# Nanobody mutations against a Burkholderiales DUF2288 protein

The nanobody covered a mostly helical surface of its target, a DUF2288 domain-containing protein from Burkholderiales. Phenylalanines and alanines formed a hydrophobic patch there, bordered by polar and charged side chains.

Target sequence: MSKLQLTATDILRSRLNQETARLPFAELFRHFAAGSVVLVADGLDLVEVAVQFSQDNKTQVAQWMESGKIARASDQDAQKWVDQAQELWAVVVSPWVLVQENKASA

Starting nanobody: QVQLVETGGGLVQPGGSLKLSCAASGSISSLSLVGWYRQAPGKQRELVATMLRGGATESEDSVKGRFTISRDNAKNTVYLQMNSLKPEDTAVYYCNALLRSDTDIDYWGQGTQVTVSS

A model of the two together, with the target as the first chain:
């Protein structure tokens, strides 16, 4: 009798979900200054975006960039987050830090 | 390559003020982050204040309201205005900058001593 098996993607998704944390933007100043912070639009699942980054899915990432659903955080974003003492949902997919203002549930 | 030189340190009484300067060789307008760190004897170097290229700032909780980071791009200089100084502010203060480039080069000054003592 075979056991139910999780896919490699299912395992990756679970790990990235567990590594997703809420933290003040102030903790991300140096990552932002290095150009490593990527803002994920409210309509996307942050963990799913992280899965595609981790799997180097260049086609999907390019589509999100072109449609504006993800973008490098701007100076205007950073100023807003500082002014509001904003906390962000964040997950690291090195060298990137993926962030979202309002985490969407899977 | 950017070189950073701190000035303005010295001996001051509790409640006094100092203004530290960090002169950069080269334009600071291209620096993505500038900041001040300090290190007291026997302690780890700690963040004091930082400023992003866009002007957003952050500072350590213990110095909020007392220390203000600023910069003058025309003079290629970063400042730290320190007010209401306390003996626990005694440290070597270091200027730090990050140049956003292919290699993300991180620059440090040699430091300036601030001593707060009666």
């Amino acid at each position: 009798m075979s056991k139910l098996q999780l896919t490699a993607t299912d395992i990756l998704r679970s790990r990235l979900n567990q590594e997703t944390a809420r933290l003040p933007f102030a903790e991300l100043f140096r990552h932002f200054a290095a150009g490593s912070v990527v803002l994920v639009a409210d309509g996307l699942d942050l963990v799913e975006v992280a899965v595609q980054f981790s799997q180097d899915n260049k086609t999907q990432v390019a589509q999100w960039m072109e449609s504006g659903k993800i973008a490098r955080a701007s100076d205007q974003d950073a100023q807003k987050w500082v002014d509001q003492a904003q906390e962000l949902w964040a997950v690291v997919v090195s060298p990137w830090v993926l962030v979202q203002e309002n985490k969407a549930s899977a | 390559q950017v070189q950073l030189v701190e000035t303005g340190g010295g001996l001051v009484q509790p409640g006094g003020s100092l203004k530290l300067s960090c002169a950069a060789s080269g334009s600071i307008s291209s620096l993505s982050l500038v900041g001040w760190y300090r290190q007291a004897p026997g302690k780890q170097r700690e963040l004091v204040a930082t400023m992003l290229r866009g002007g957003a700032t952050e500072s350590e909780d213990s110095v909020k309201g007392r220390f203000t980071i600023s910069r003058d791009n025309a003079k290629n200089t970063v400042y730290l205005q320190m007010n209401s100084l306390k003996p626990e502010d005694t440290a070597v203060y270091y200027c730090n900058a990050l140049l956003r480039s292919d290699t993300d080069i991180d620059y440090w000054g040699q430091g300036t001593q601030v001593t707060v003592s009666s």

Every structure and binding outcome here was predicted by computer, and none was measured. Numbering runs sequentially along each chain, without an antibody scheme, and residues belong to the nanobody unless labelled as the target's.

In the starting model, CDR1 residues S32 and L33 met target A33, while L52 in CDR2 lay against target F25, F29 and F32. Framework Y37 and CDR3 residues N96 and D106 made polar contacts with target R30. Each trial mutated the incumbent, the best design so far, and was compared with it.

## Trial 1: T57->I and R100->E

T57->I in CDR2 and R100->E in CDR3 were together predicted to improve binding, giving a new incumbent. Position 57 only grazed target F29 and V82 before and after. R100 had sat near target R72, whereas E100 had no steady partner, so relief of charge repulsion was a plausible cause, though neither mutation was tested alone. Nearby packing shifted, and N96 lost its hydrogen bond to target R30.

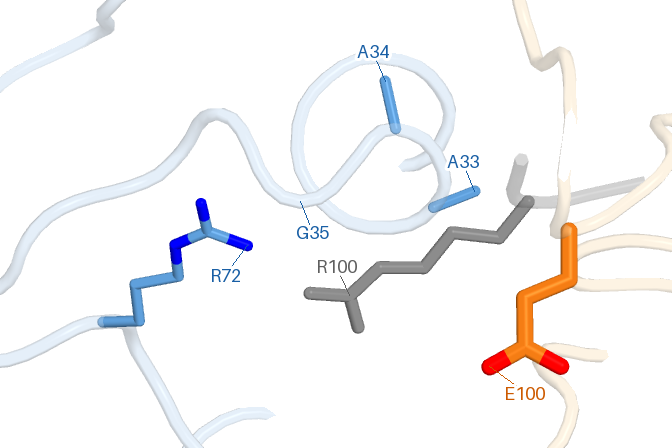
R100->E near target A33, A34, G35 and R72, with the old side chain gray, the new one orange and target residues blue. These views use one predicted model apiece and draw its polar contacts as dashes; only those that persist from model to model count as bonds in the text.

## Trial 2: L33->F and E58->D

Pairing L33->F in CDR1 with E58->D in CDR2 was predicted to be strongly deleterious. L33 had rested on target R30 and A33, and E58 on target A26 and F29. The variant could not be placed reliably, so crowding by the ring and lost reach from the shorter acid remained conjectures.

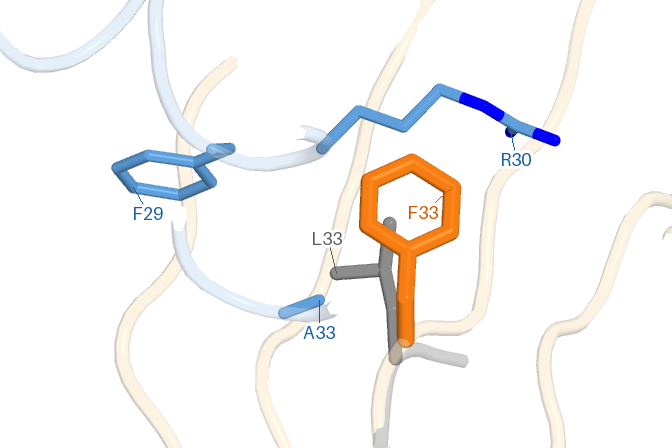
L33->F beside target F29, R30 and A33.

## Trial 3: A56->I and E58->S

The CDR2 mutations A56->I and E58->S were predicted to impair binding severely. A56 had touched target Q79 and V82, with a backbone hydrogen bond to the former, and E58 had covered target A26 and F29. No dependable pose emerged. Isoleucine may have been too bulky, or serine too short.

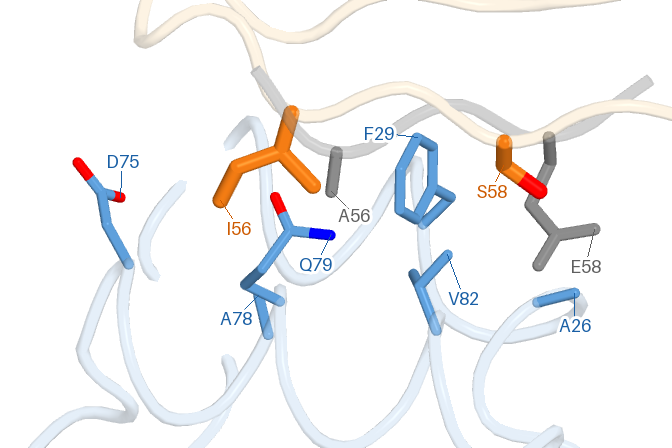
A56->I and E58->S among target A26, F29, Q79 and V82.

## Trial 4: E58->Q

On its own, E58->Q was predicted to be beneficial, and it was carried forward. Glutamine kept the packing against target A26 and F29, and N96 regained its hydrogen bond to target R30. The amide has glutamate's reach without its charge, which probably suited these nonpolar neighbours better.

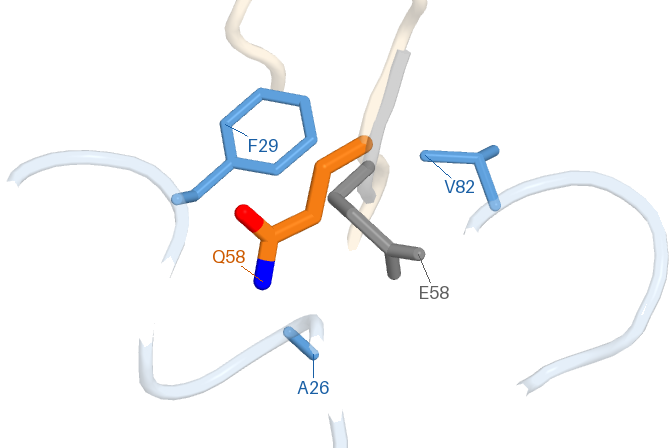
E58->Q with target A26, F29 and V82.

## Trial 5: L33->M and L52->V

L33->M with L52->V was predicted to impair binding, and the incumbent stayed. Methionine kept target A33 but exchanged target R30 for F29, while valine retained leucine's partners, target F29, F32 and A33. Despite new CDR2 contacts, S32 let go of target A33 and Y37 lost its hydrogen bond to target R30. Even conservative hydrophobic swaps apparently could disturb neighbouring polar contacts.

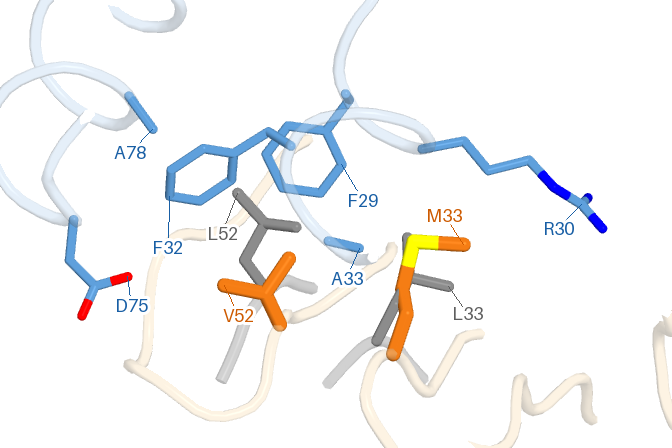
L52->V and L33->M against target F29, R30, F32 and A33.

## Trial 6: L52->W and D106->R

A strongly deleterious effect was predicted for L52->W with D106->R. L52 had occupied the hydrophobic patch, and D106 had formed a salt bridge with target R30. The variant had no trustworthy pose, but an oversized indole or a positive charge facing that arginine could each have been responsible.

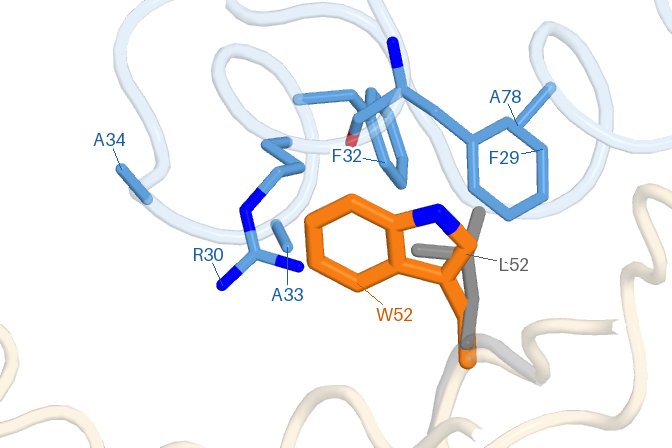
L52->W, overlaid on the earlier design's pose, near target F29, F32 and A33.

## Trial 7: V34->M

V34->M in CDR1 was predicted to be neutral, leaving the incumbent in place. Neither side chain made steady contact with the target. Elsewhere, L33 gained target F29 and L98 gained target A33 and A34, while T103 left target A34, a rearrangement with no evident net benefit.

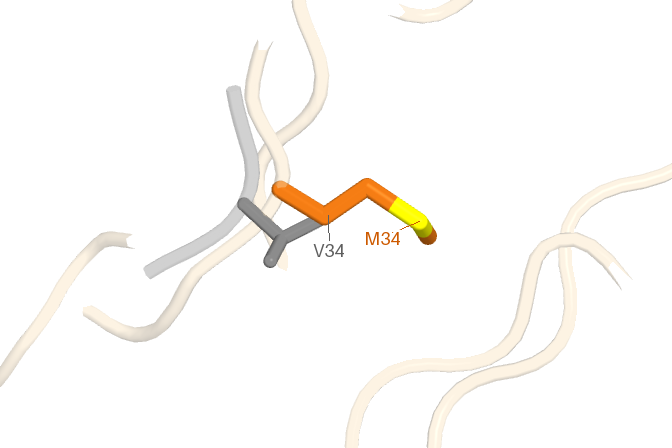
V34->M, with no target residue close enough to draw.

## Trial 8: Q58->Y and D104->L

Together, Q58->Y in CDR2 and D104->L in CDR3 were predicted to impair binding greatly. Tyrosine met target A26 and F29 as glutamine had, and position 104 still lacked a steady partner. S32 lost its hydrogen bond to the backbone of target A33, but the contacts did not fully explain so large a decline.

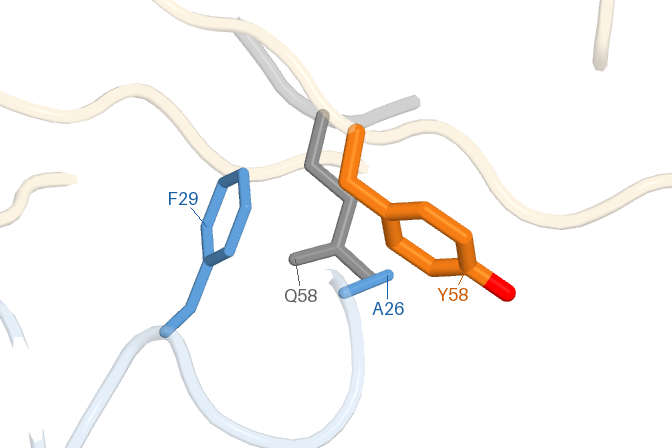
Q58->Y beside target A26 and F29.

## Trial 9: G54->W and I57->L

The CDR2 pair G54->W and I57->L was predicted to be highly deleterious. Glycine had only brushed target D75, whereas tryptophan lay against target F32, D75 and A78 and hydrogen-bonded to target Q79. Position 57 stayed peripheral, and R53 gained a salt bridge to target D75. However, Y37 lost target R30, L52 lost target A33 and A56 lost target Q79, suggesting that the added contacts displaced more valuable ones.

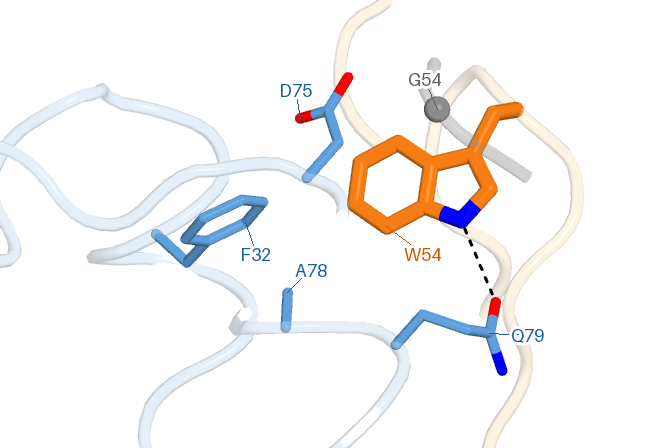
G54->W among target F32, D75, A78 and Q79.

## Trial 10: L33->G and L98->G

Binding was predicted to be severely impaired by L33->G in CDR1 plus L98->G in CDR3. Both leucines had leaned on target R30, and L33 also on target A33. No reliable complex was obtained, perhaps because glycine removed that packing and loosened the loops.

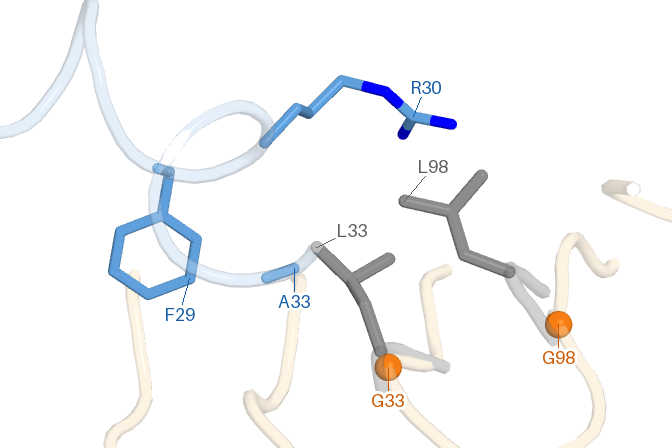
L33->G and L98->G, overlaid on the earlier design's pose, with target F29, R30 and A33.

## Trial 11: D102->G

The prediction for D102->G in CDR3 was neutral, so the incumbent was retained. Neither residue engaged the target steadily. T103 lost its packing against target A34, apparently at little cost.

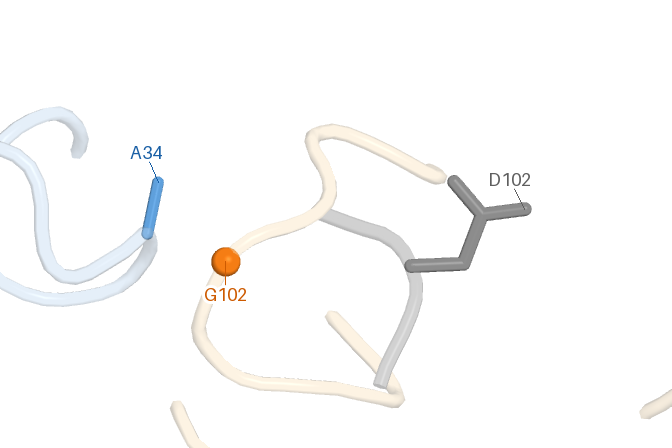
D102->G near target A34, with the old binder overlaid on the new pose.

## Trial 12: L52->Y and Q58->K

Combining L52->Y with Q58->K was predicted to be strongly deleterious. Both original CDR2 residues had touched target F29, and the variant could not be docked with confidence. Extra bulk at 52 or a charge at 58 may have suited this nonpolar surface poorly.

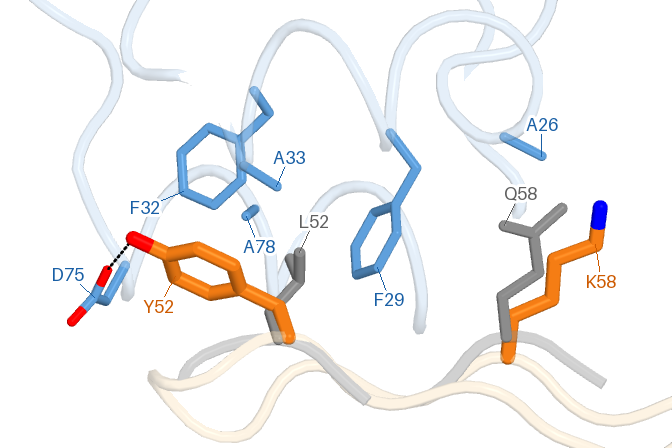
L52->Y and Q58->K with target A26, F29, F32 and A33.

## Trial 13: D104->S

D104->S was predicted to be neutral and was not kept. This CDR3 position had no steady target contact before or after. Its charge seemed dispensable, so the decline in trial 8 more likely arose from tyrosine at 58 or from leucine specifically at 104.

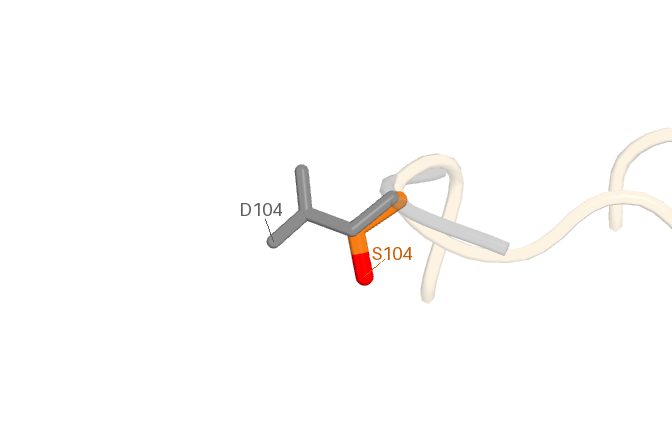
D104->S, with no target residue within drawing range.

## Trial 14: A56->F and N96->W

A56->F in CDR2 and N96->W in CDR3 were predicted to impair binding sharply. A56 had rested against target Q79, and N96 had hydrogen-bonded to target R30. Large aromatics may have overfilled either site, although the pose was too uncertain to show this.

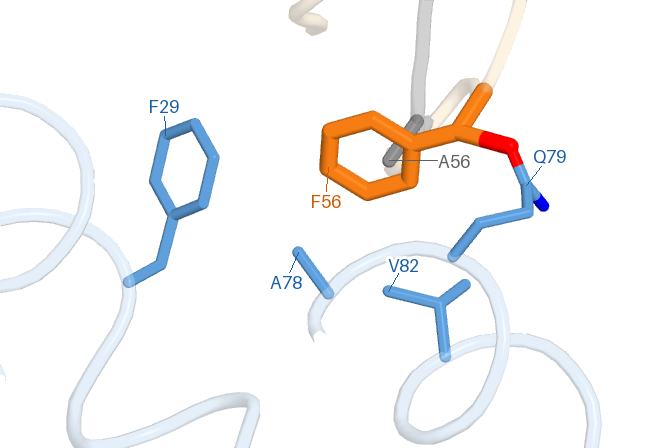
A56->F near target F29, A78, Q79 and V82.

## Trial 15: L33->I and L52->D

For L33->I with L52->D, the predicted effect was highly deleterious. The two leucines had jointly covered target F29, R30, F32 and A33, and no convincing pose remained. Burying aspartate against a hydrophobic patch is costly, making it the likelier cause, but isoleucine's different branching could have contributed.

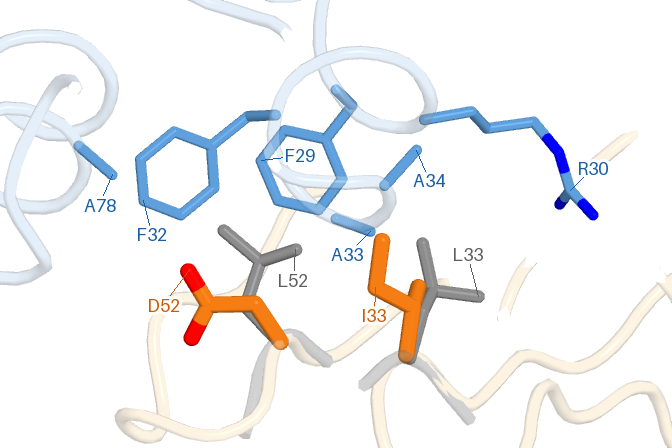
L33->I and L52->D, overlaid on the earlier design's pose, by target F29, R30, F32 and A33.

## Trial 16: L52->Y

L52->Y alone was predicted to impair binding severely. Tyrosine kept leucine's contacts with target F29, F32 and A33 and added packing and a hydrogen bond to target D75. L33 and A56 also gained target F29. These gains did not explain the outcome, and the larger, more polar ring may have carried a cost in strain or desolvation. This mutation could by itself have accounted for trial 12.

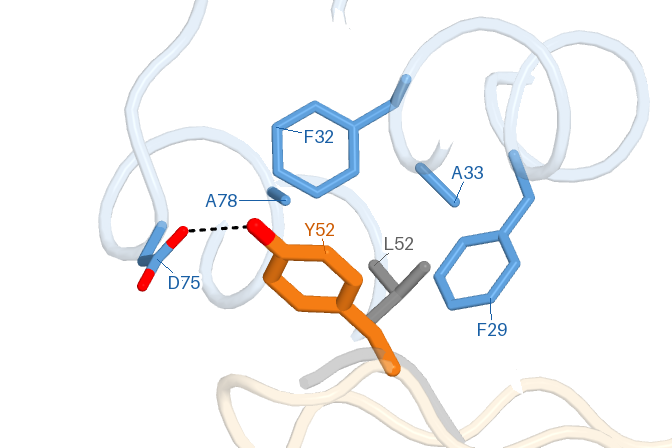
L52->Y against target F29, F32, A33 and D75.

## Trial 17: T50->F and D106->N

T50->F in CDR2 alongside D106->N in CDR3 was predicted to be strongly deleterious. T50 had touched target F29, and D106 had paired with target R30. The variant's placement was unresolved. A neutral amide cannot form that salt bridge, and phenylalanine may have crowded the patch, but the two effects could not be separated.

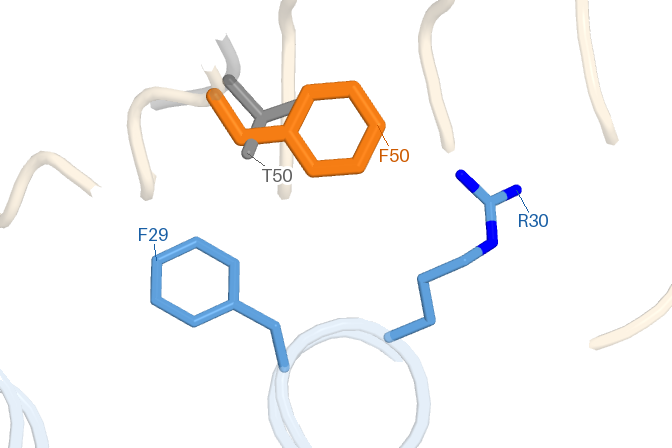
T50->F beside target F29 and R30.

## Trial 18: V34->M and D102->G

Made together, V34->M and D102->G were predicted to be beneficial, and the variant became the incumbent. M34 still had no steady target contact, but G102, unlike the aspartate, formed a backbone-to-backbone hydrogen bond with target A34. The packing changes of trial 7 recurred, including L98 against target A33 and A34. Each mutation had been predicted neutral alone, so methionine perhaps shifted the loops enough for a flexible glycine to reach the target backbone.

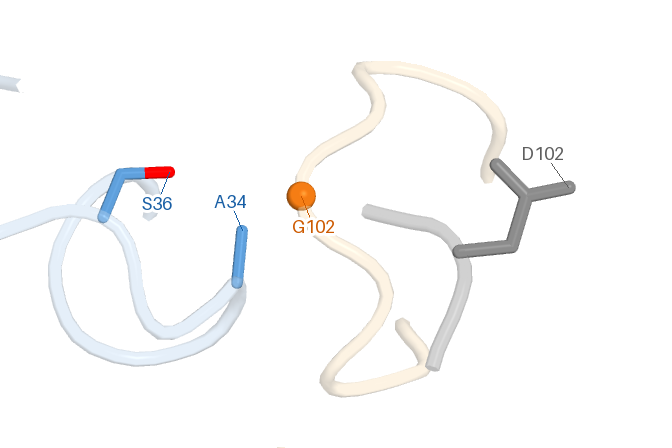
D102->G near target A34 and S36, with the old binder overlaid on the new pose.

## Trial 19: T50->A and G55->E

The CDR2 mutations T50->A and G55->E were predicted to impair binding greatly. T50 had only skimmed target F29, and G55 target Q79, yet no credible pose was found. Such light contacts offered little explanation, though either residue might have supported the loop's shape.

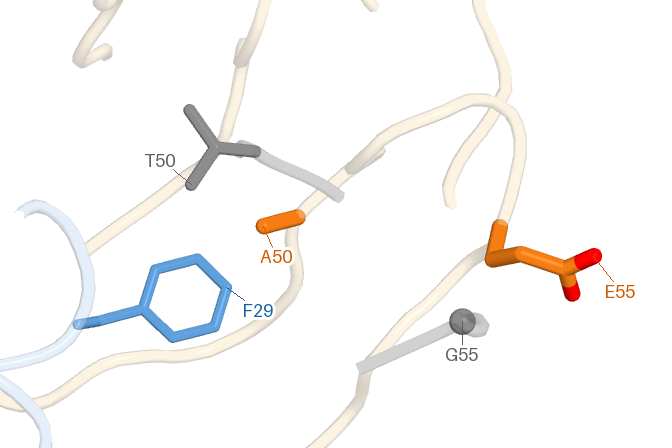
T50->A and G55->E with target F29.

## The best design and what the predictions favored

The best design came from trial 18 and carried V34->M, T57->I, E58->Q, R100->E and D102->G. It was predicted to bind far better than the starting nanobody, with moderate confidence in the modelled interface.

Final nanobody: QVQLVETGGGLVQPGGSLKLSCAASGSISSLSLMGWYRQAPGKQRELVATMLRGGAIQSEDSVKGRFTISRDNAKNTVYLQMNSLKPEDTAVYYCNALLESGTDIDYWGQGTQVTVSS

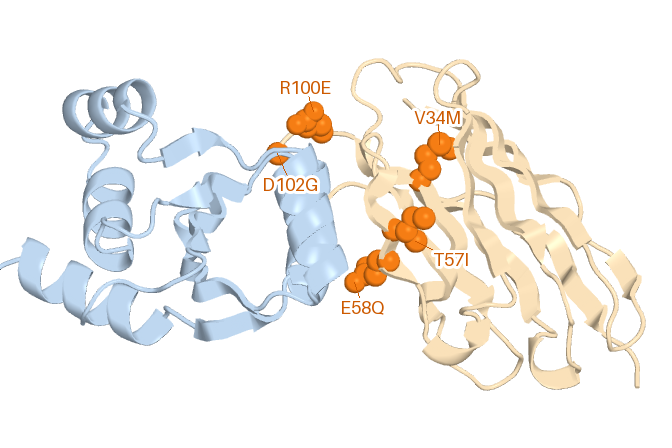
The whole final complex, with the target pale blue, the binder pale orange and side chains differing from the start as orange spheres.

The predictions favored medium-sized aliphatic side chains over the patch formed by target F29, F32, A33 and A34, supplied by L33, L52 and L98. Target R30 was held by a salt bridge from D106 and hydrogen bonds from Y37 and N96, although none of those three was tested singly. At 58, uncharged glutamine was preferred to glutamate, lying against target F29 and bonding to the backbone of target A26.

Around that core, the favored design used small residues to reach the target backbone: S32 bonded to target A33, and S101 and G102 to target A34. Glycine at 102 helped only alongside M34. Position 100 ended as a glutamate against target G35, in place of an arginine near target R72.

The predictions argued most directly against tyrosine at 52. Paired mutations also cautioned against large aromatics at 33, 50, 54, 56, 58 and 96, charge on the hydrophobic patch, stripping the leucines and removing the acid at 106. Preserving the close fit around target F29, R30 and A33 was favored over adding contacts with bigger side chains.